The site on this target, an ankyrin repeat domain-containing protein from Bacillaceae, poses a mixed chemical problem. Its helices present aromatic rings, while acidic, basic and amide side chains lie close by on helices and loops. A binder has to cover the rings without leaving the polar groups buried and unpaired.

Target sequence: MDYLKLLRAENVSGLDEYLETHDVNEEINEQSLLYWAVYENNFAFTQRLIHHGVNINKKDKLGRTALHIACYFGFYDIAELLLQHHAIADDTCFERASKGWDGHYQSEVIDLLREYVQ

The starting binder is a nanobody of 117 residues: QVQLVESGGGLVQPGGSLRLSCAASRSLTDFDIYGWYRQAPGKERESVASHYRERYISYADSVKGRFTISRDNAKNTVYLQMNSLKPEDTAVYYCTTIRFLTDEESWGQGTQVTVSS

A model of the two together, with the target as the first chain:
């Protein structure tokens, strides 16, 4: 069973089956399962990985967390989900949301982040 | 690394049109994000148009409805069609690409667009 194929097919039941025999914190192409779910803007996979105990604050080789990625792309619903499950809202989150993928200020995500850092 | 070369800039009257081109030295399908920025004299560089993975397109509010970003993968070229040009569009326009997995950002040398009143 290929995780990236399941992700592209949005096959949540296949993900549950996959995780019976695979570590939720494993890496594929040097990136976590959570990284790939967020990169693809897949809320259902992200939620499922969290329910399976994924390390929400794991950094990739570039020092990026799943929340940093959600902030960069302006994926509000995923950012909110990650924050609700204790993703760390740090200065890098604000930097990524302030000058995101399209070079624009992601105001909804910034307002969301402020609620979690006070 | 990718090399980006812009062309198509020039002098145009208000209300006119220009089409900017950005030739890439390698396949555009290797990049997640491509776009156009501009910088007017004495101003900060600003995003004009961006495109992510065939899924999302974003325009600055000041150009929405007048500018269109596109690409031709066979020619490894990104375009910016600029219609209804205004004096405030006068700037150096830069082509950009980003490979997100490596956080790699590339910029062209820029092409001057001048809209004279």
């Amino acid at each position: 069973m290929d995780y990236l194929k399941l992700l592209r097919a949005e096959n949540v039941s296949g993900l549950d089956e996959y995780l019976e025999t695979h570590d939720v914190n494993e890496e594929i192409n040097e990136q976590s399962l959570l990284y790939w779910a967020v990169y693809e803007n897949n809320f259902a996979f992200t939620q499922r990985l969290i329910h399976h105990g994924v390390n929400i604050n794991k950094k990739d080789k570039l020092g990026r967390t799943a929340l940093h990625i959600a902030c960069y792309f302006g994926f509000y619903d995923i950012a909110e989900l990650l924050l609700q499950h204790h993703a760390i809202a740090d200065d890098t989150c604000f930097e990524r949301a302030s000058k995101g993928w399209d070079g624009h200020y992601q105001s909804e995500v910034i307002d969301l982040l402020r609620e979690y850092v006070q | 690394q990718v090399q980006l070369v812009e062309s198509g800039g020039g002098l145009v009257q208000p209300g006119g049109s220009l089409r900017l081109s950005c030739a890439a030295s390698r396949s555009l399908t290797d990049f997640d994000i491509y776009g156009w920025y501009r910088q007017a004299p004495g101003k900060e560089r600003e995003s004009v148009a961006s495109h992510y993975r065939e899924r999302y397109i974003s325009y600055a509010d000041s150009v929405k409805g007048r500018f269109t970003i596109s690409r031709d993968n066979a020619k490894n070229t990104v375009y910016l069609q600029m219609n209804s040009l205004k004096p405030e569009d006068t700037a150096v326009y830069y082509c950009t690409t980003i490979r997100f997995l490596t956080d790699e950002e590339s910029w062209g040398q820029g092409t001057q667009v001048t809209v004279s009143s």

Residues are numbered sequentially along each chain, not by an antibody scheme. All structures here are models, and every effect on binding is computed from them rather than measured.

## Round 1

Do Ser58 to Met, Leu101 to Ser and Asp103 to Ser strengthen, weaken or preserve the starting design's binding?

Prediction: They weaken it. In CDR2, Met58 still lies against the target's Trp101 and Asp102 but loses serine's hydrogen bond to the latter. In CDR3, Ser101 gives up leucine's packing on the target's Tyr35 and Trp36, and Ser103 trades a salt bridge with target Arg96 for a hydrogen bond to Arg64. Any of these losses could matter. The starting design stays.

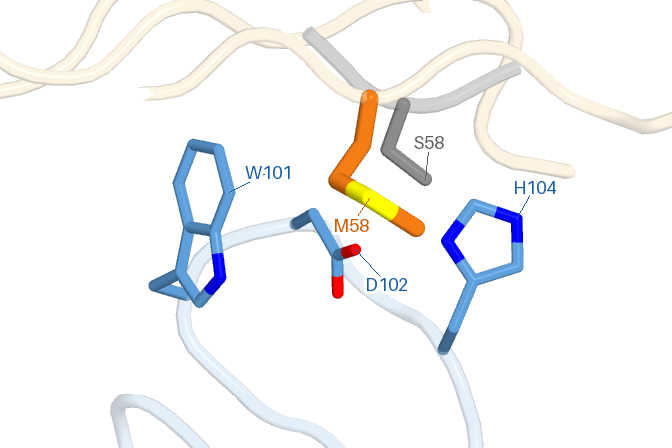
Ser58 to Met beside target Trp101, Asp102 and His104, with the old side chain gray, the new one orange and target residues blue. These views use one predicted model apiece and draw its polar contacts as dashes; a bond that most other predictions lack is treated as absent in the text.

## Round 2

Do Arg53 to Gly, Ile98 to Lys and Leu101 to Gln make this a weaker binder?

Prediction: No, binding is about the same. Gly53 in CDR2 loses arginine's packing on target Tyr39 and its salt bridge with Glu40. In CDR3, Lys98 gains a hydrogen bond to target Tyr72, while Gln101 leaves the target's Tyr35 and Trp36 to rest on Gln31 and bond to the Asn29 backbone. Gains and losses may cancel, and nothing is carried forward.

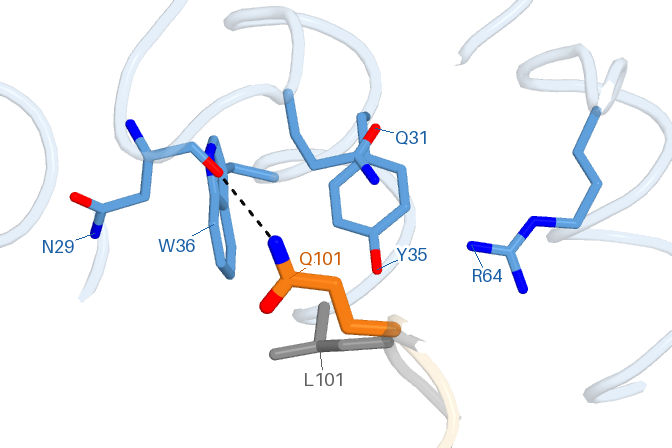
Leu101 to Gln with target Asn29, Gln31, Tyr35, Trp36 and Arg64.

## Round 3

Which direction does binding move with Ile33 to Tyr, Ser58 to Phe and Thr102 to Phe?

Prediction: Sharply downward, though no reliable complex emerges. Ile33 in CDR1 originally packs on the target's Tyr72 and Trp101, Ser58 bonds to its Asp102, and Thr102 in CDR3 only grazes its Leu62. Three added rings may crowd the interface, but there are no trustworthy new contacts to confirm this. The starting design stays.

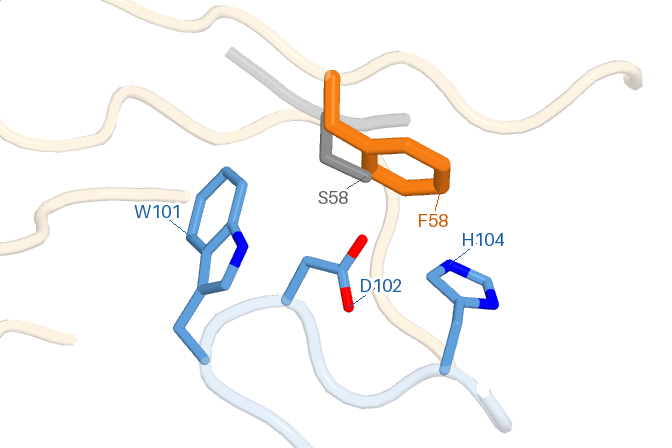
Ser58 to Phe with target Trp101, Asp102 and His104.

## Round 4

Could Ser50 to Asp, Ile98 to Val and Leu101 to Phe cost the binder some grip?

Prediction: Yes, the grip loosens. Asp50 in CDR2 keeps serine's contacts with target Trp101 and Asp102, which puts two acids together and may cause repulsion. Val98, like isoleucine, hardly reaches target Tyr72. Phe101 rests on the target's Gln31 instead of Tyr35 and Trp36, with no polar side chain to offer there. All three are dropped.

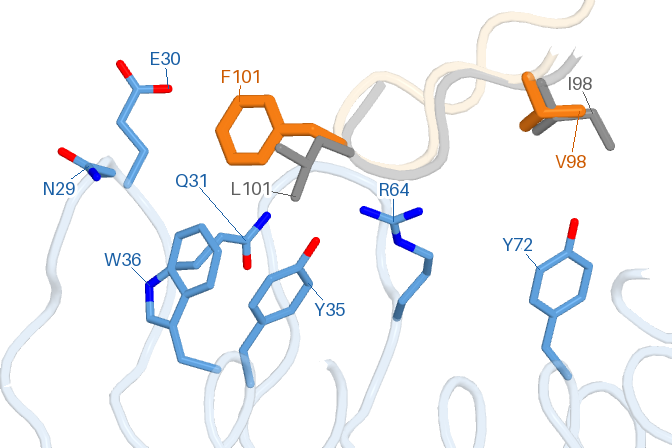
Leu101 to Phe and Ile98 to Val with target Gln31, Tyr35, Trp36, Arg64 and Tyr72.

## Round 5

Would the binder bind better or worse after Asp32 to Lys, Ile33 to Leu and Arg53 to Lys?

Prediction: Much worse, apparently, with no dependable placement on the target. Two changes are conservative, but the third reverses the charge of Asp32 in CDR1, which hydrogen-bonds to target Tyr39. Lysine cannot accept that bond, making it a plausible but unproven cause. The starting design stays.

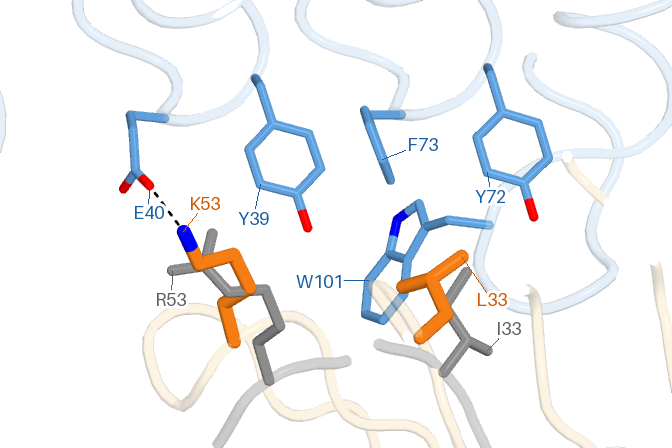
Ile33 to Leu and Arg53 to Lys with target Tyr39, Glu40, Tyr72 and Trp101.

## Round 6

What is the best estimate for Ile57 to Val, Ile98 to Pro and Asp103 to Ile: stronger, weaker or preserved binding?

Prediction: Far weaker, and the binding geometry is uncertain. Ile57 in CDR2 and Ile98 have little target contact to lose. However, proline may distort CDR3, and Ile103 cannot replace aspartate's salt bridge with target Arg96. None is kept.

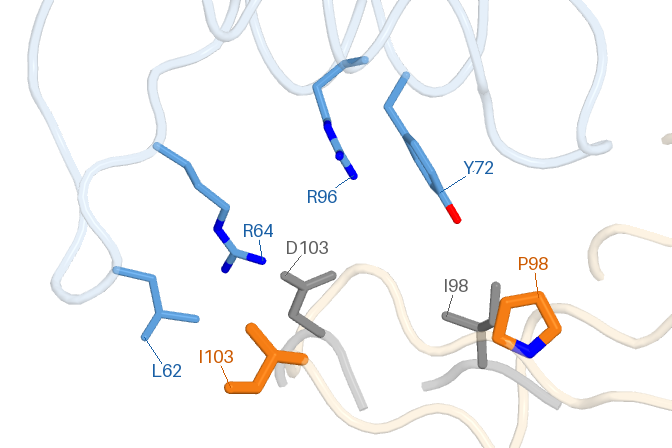
Asp103 to Ile and Ile98 to Pro with target Leu62, Arg64, Tyr72 and Arg96.

## Round 7

Is the nanobody a weaker binder with Tyr52 to Ala and Leu101 to Gln?

Prediction: No, a stronger one. Ala52 in CDR2 still touches target Trp101 but loses tyrosine's packing on Phe73 and its bond to the Tyr39 backbone, which the binder's Arg53 takes over. Gln101 again meets the target's Gln31 and Asn29 backbone, suggesting that an amide suits this polar loop. Neither substitution is tested alone, and together they become the best design so far.

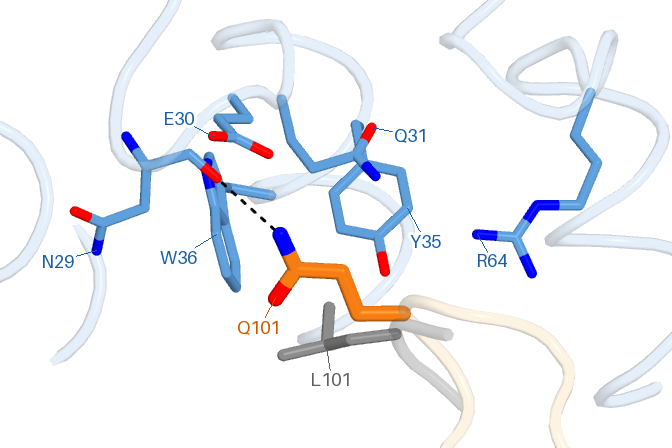
Leu101 to Gln with target Asn29, Gln31, Tyr35, Trp36 and Arg64.

## Round 8

Which way does binding move with Ser50 to Tyr, Ala52 to Phe and Ile98 to Trp?

Prediction: Steeply downward. Each ring finds a target partner: Tyr50 meets Trp101, Phe52 adds Phe73 and Trp98 reaches Tyr72. But the binder's Ile33 leaves target Tyr72, and its framework Ser47 and CDR2 Arg55 lose bonds to the backbones of target Asp102 and Glu40. The added bulk seems to displace established contacts. The round 7 design stays.

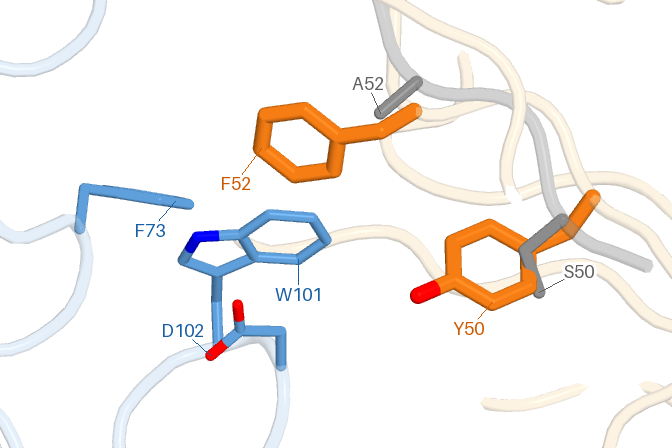
Ser50 to Tyr and Ala52 to Phe with target Phe73, Trp101 and Asp102, the old binder laid onto the new pose.

## Round 9

Could Ser50 to Asp, Tyr56 to Leu and Asp103 to Leu loosen the binder's hold?

Prediction: Yes, considerably. Asp50 again sits against the target's acidic Asp102. Leu56 in CDR2 keeps tyrosine's packing on target Phe75 and Trp101 and adds Phe73, but Leu103 forfeits the salt bridge with target Arg96. The binder's Asp32, Arg55 and Gln101 also lose hydrogen bonds, which extra packing apparently cannot repay. All three substitutions are dropped.

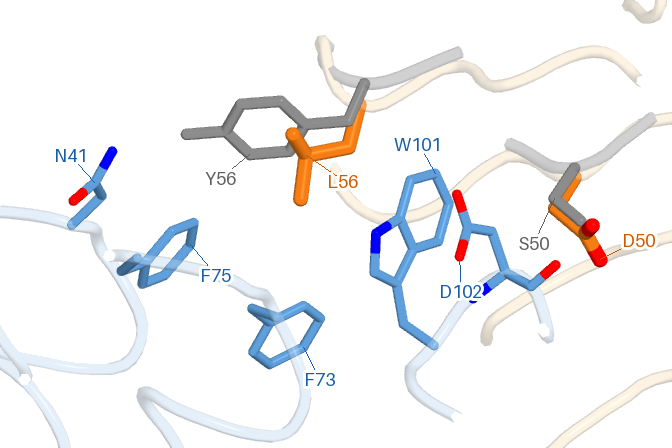
Tyr56 to Leu and Ser50 to Asp with target Phe73, Phe75, Trp101 and Asp102.

## Round 10

Would binding be better or worse after Ser58 to Tyr and Tyr59 to Ile?

Prediction: Worse. Tyr58 reaches and hydrogen-bonds to target His104, but serine's bond to target Asp102 disappears, as does the binder's Ser50 contact with that residue. Ile59 in CDR2 loses tyrosine's faint touch on target His104. The short hydroxyl at 58 may fit this loop better than a long one. The round 7 design stays.

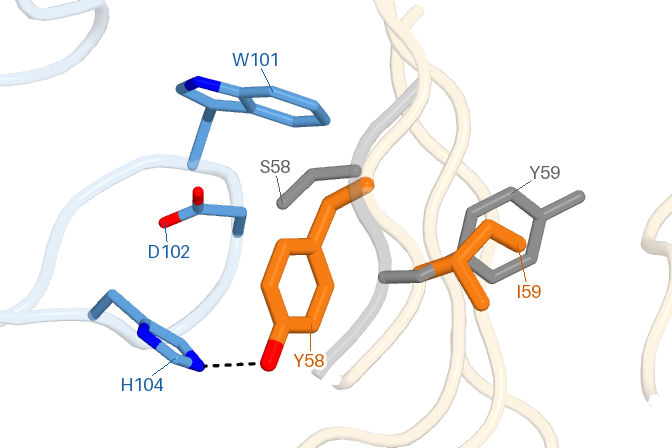
Ser58 to Tyr and Tyr59 to Ile with target Trp101, Asp102 and His104.

## Round 11

Do Ser50 to Tyr and Phe100 to Gly strengthen, weaken or preserve binding?

Prediction: They weaken it greatly. Phe100 in CDR3 nestles among the target's Tyr35, Tyr39, Arg64, Ile69, Tyr72 and Phe73, whereas glycine retains only the backbone bond to Arg64. Emptying this largely hydrophobic pocket is a likely cause, although Tyr50, lying against the same target residues as serine, may contribute. The binder's Asp32 also loses its bond to target Tyr39. Neither substitution is kept.

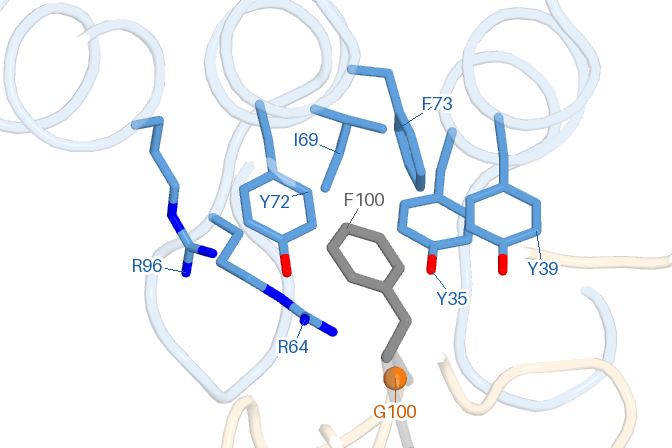
Phe100 to Gly with target Tyr35, Tyr39, Arg64, Ile69, Tyr72 and Phe73.

## Round 12

Do Asp32 to Asn, Ile33 to Pro and Asp103 to Pro give a weaker binder?

Prediction: Yes, far weaker, though the model cannot settle on a complex. The replaced residues bond to target Tyr39, pack among its Tyr72, Phe73 and Trp101, and pair with its Arg96, respectively. Two prolines could reshape CDR1 and CDR3, and two negative charges are gone. The round 7 design stays.

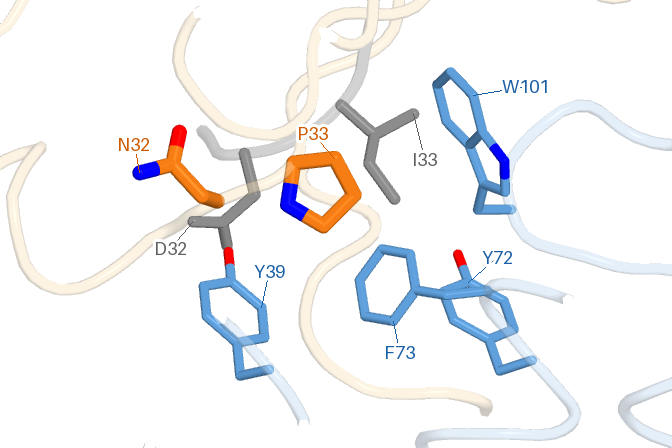
Ile33 to Pro and Asp32 to Asn with target Tyr39, Tyr72, Phe73 and Trp101.

## Round 13

Where does binding go with Ala52 to Lys, Phe100 to Leu and Asp103 to Glu?

Prediction: Upward. Lys52 lays its long chain against the target's Tyr39, Phe73 and Trp101 and bonds to the Tyr39 backbone in place of the binder's Arg53. Leu100 covers less than phenylalanine but still packs on target Tyr39, Tyr72 and Phe73. Glu103 pairs with both Arg64 and Arg96 of the target and touches Leu62. Credit cannot be divided, and all three enter the best design so far.

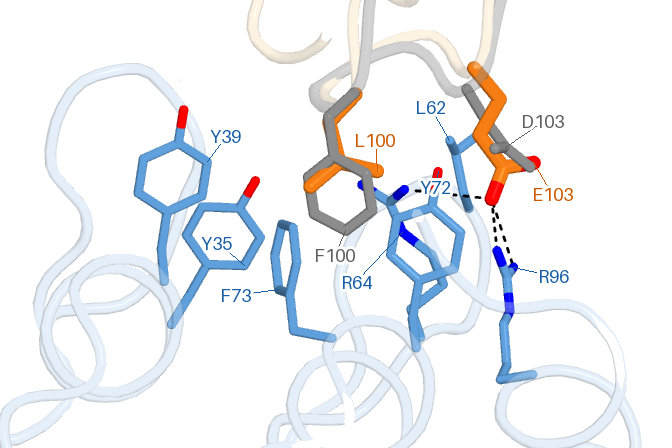
Phe100 to Leu and Asp103 to Glu with target Tyr39, Arg64, Tyr72, Phe73 and Arg96.

## Round 14

Might His51 to Met, Tyr59 to Pro and Ile98 to Phe cost some grip on the target?

Prediction: Yes, a great deal. CDR2 positions 51 and 59 remain at the fringe, while Phe98 packs more fully on target Tyr72. The binder's Arg53 gains contacts, but its Lys52 stops packing on target Tyr39 and its Tyr56 loses target Asn41 and Phe75. These mixed changes explain little of so large a drop, and proline may be disturbing CDR2. The round 13 design stays.

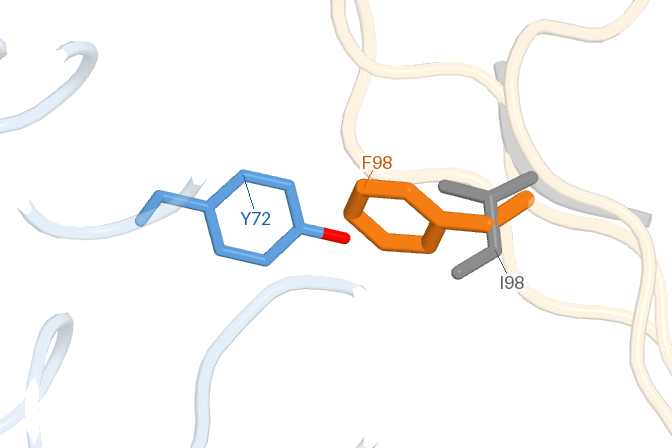
Ile98 to Phe with target Tyr72.

## Round 15

Would the nanobody bind better or worse after Ile57 to Thr, Arg99 to Asp and Glu103 to Asp?

Prediction: Better. Asp103 preserves both salt bridges, Thr57 only brushes target Trp101 as isoleucine does, and CDR3 position 99 has no lasting contact before or after. The binder's Gln101 swaps its bond to the target's Asn29 backbone for bonds to Gln31 and Tyr35. A more negative CDR3 may suit the target's arginines, though direct contacts leave the gain largely unexplained. This becomes the best design so far.

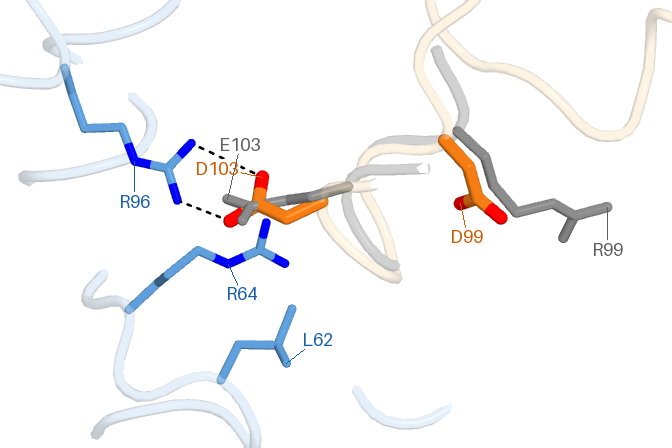
Glu103 to Asp and Arg99 to Asp with target Leu62, Arg64 and Arg96.

## Round 16

Is binding estimated to strengthen, weaken or hold with Arg53 to Ser, Ile98 to Leu and Asp103 to Val?

Prediction: It weakens. Positions 53 and 98 make only glancing contact before and after. Val103 loses the salt bridges with target Arg64 and Arg96, so the missing charge is the likeliest explanation. The round 15 design stays.

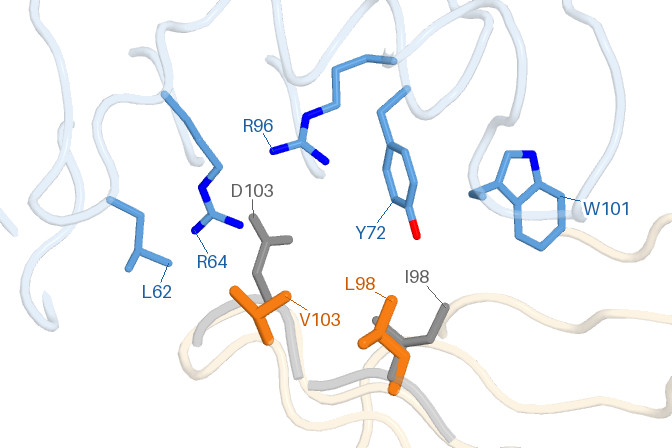
Asp103 to Val and Ile98 to Leu with target Leu62, Arg64, Tyr72 and Arg96.

## Round 17

Do Lys52 to Met, Tyr59 to Asn and Asp103 to Phe make the binder weaker?

Prediction: Yes, much weaker. Met52 keeps target Phe73 and Trp101 but loses both packing and bonding to Tyr39, while Asn59 stays peripheral. Phe103 lies against the target's Arg64, Ile69, Tyr72 and Arg96, yet this broad contact seems a poor exchange for two salt bridges. None is kept.

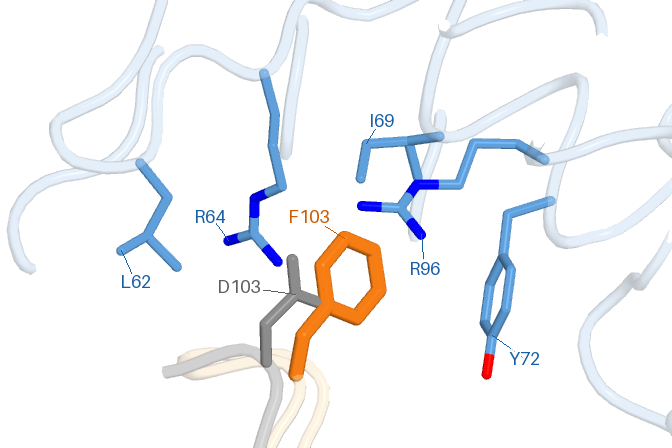
Asp103 to Phe with target Leu62, Arg64, Ile69, Tyr72 and Arg96.

## Round 18

In which direction do Ser50 to Ile, Lys52 to Asp and Tyr59 to Thr move binding?

Prediction: Downward. Ile50 touches the same target residues as serine, and Thr59 loses a marginal contact with target His104. Asp52 retains only target Trp101, being shorter than lysine and unable to donate its bond to the Tyr39 backbone. That loss may contribute, and the round 15 design stays.

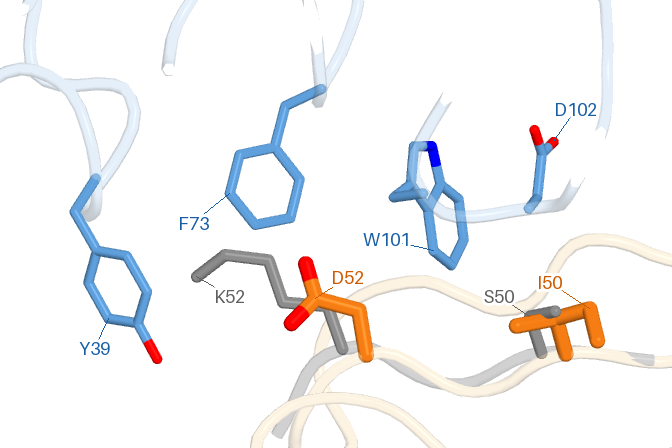
Lys52 to Asp and Ser50 to Ile with target Tyr39, Phe73, Trp101 and Asp102.

## The resulting design

The best overall is the round 15 design, with a confidently modelled interface and far better predicted binding than the start. It carries Tyr52 to Lys, Ile57 to Thr, Arg99 to Asp, Phe100 to Leu and Leu101 to Gln.

Final sequence: QVQLVESGGGLVQPGGSLRLSCAASRSLTDFDIYGWYRQAPGKERESVASHKRERYTSYADSVKGRFTISRDNAKNTVYLQMNSLKPEDTAVYYCTTIDLQTDEESWGQGTQVTVSS

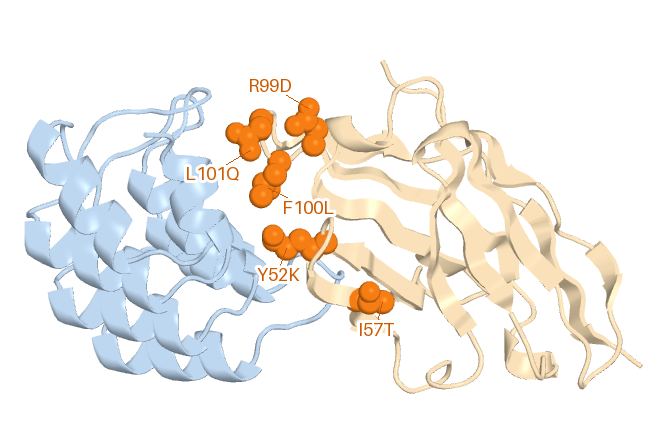
The final complex, with the target pale blue, the binder pale orange and side chains that differ from the start as orange spheres.

## What this target wants

In CDR3, the predictions favor a hydrophobic side chain at 100, leucine or phenylalanine, among the target's Tyr39, Tyr72 and Phe73. They favor glutamine at 101 beside target Gln31 and Tyr35, and an acid at 103 facing target Arg64 and Arg96.

In CDR2, they favor lysine at 52, whose chain packs on rings while its tip bonds to the target's Tyr39 backbone, and small serines at 50 and 58 against the target's Trp101 and Asp102 loop. The binder's Asp32, Ile33, Ser47, Arg55 and Tyr56 complete the modelled interface and appear worth preserving.

The predictions disfavor an uncharged residue at 103, an emptied pocket at 100, bulk or acid at 50, large side chains at 58, rings at 98 and prolines in the binding loops. Because substitutions always come in groups, these preferences are inferences, but added packing repeatedly fails to make up for lost polar pairings.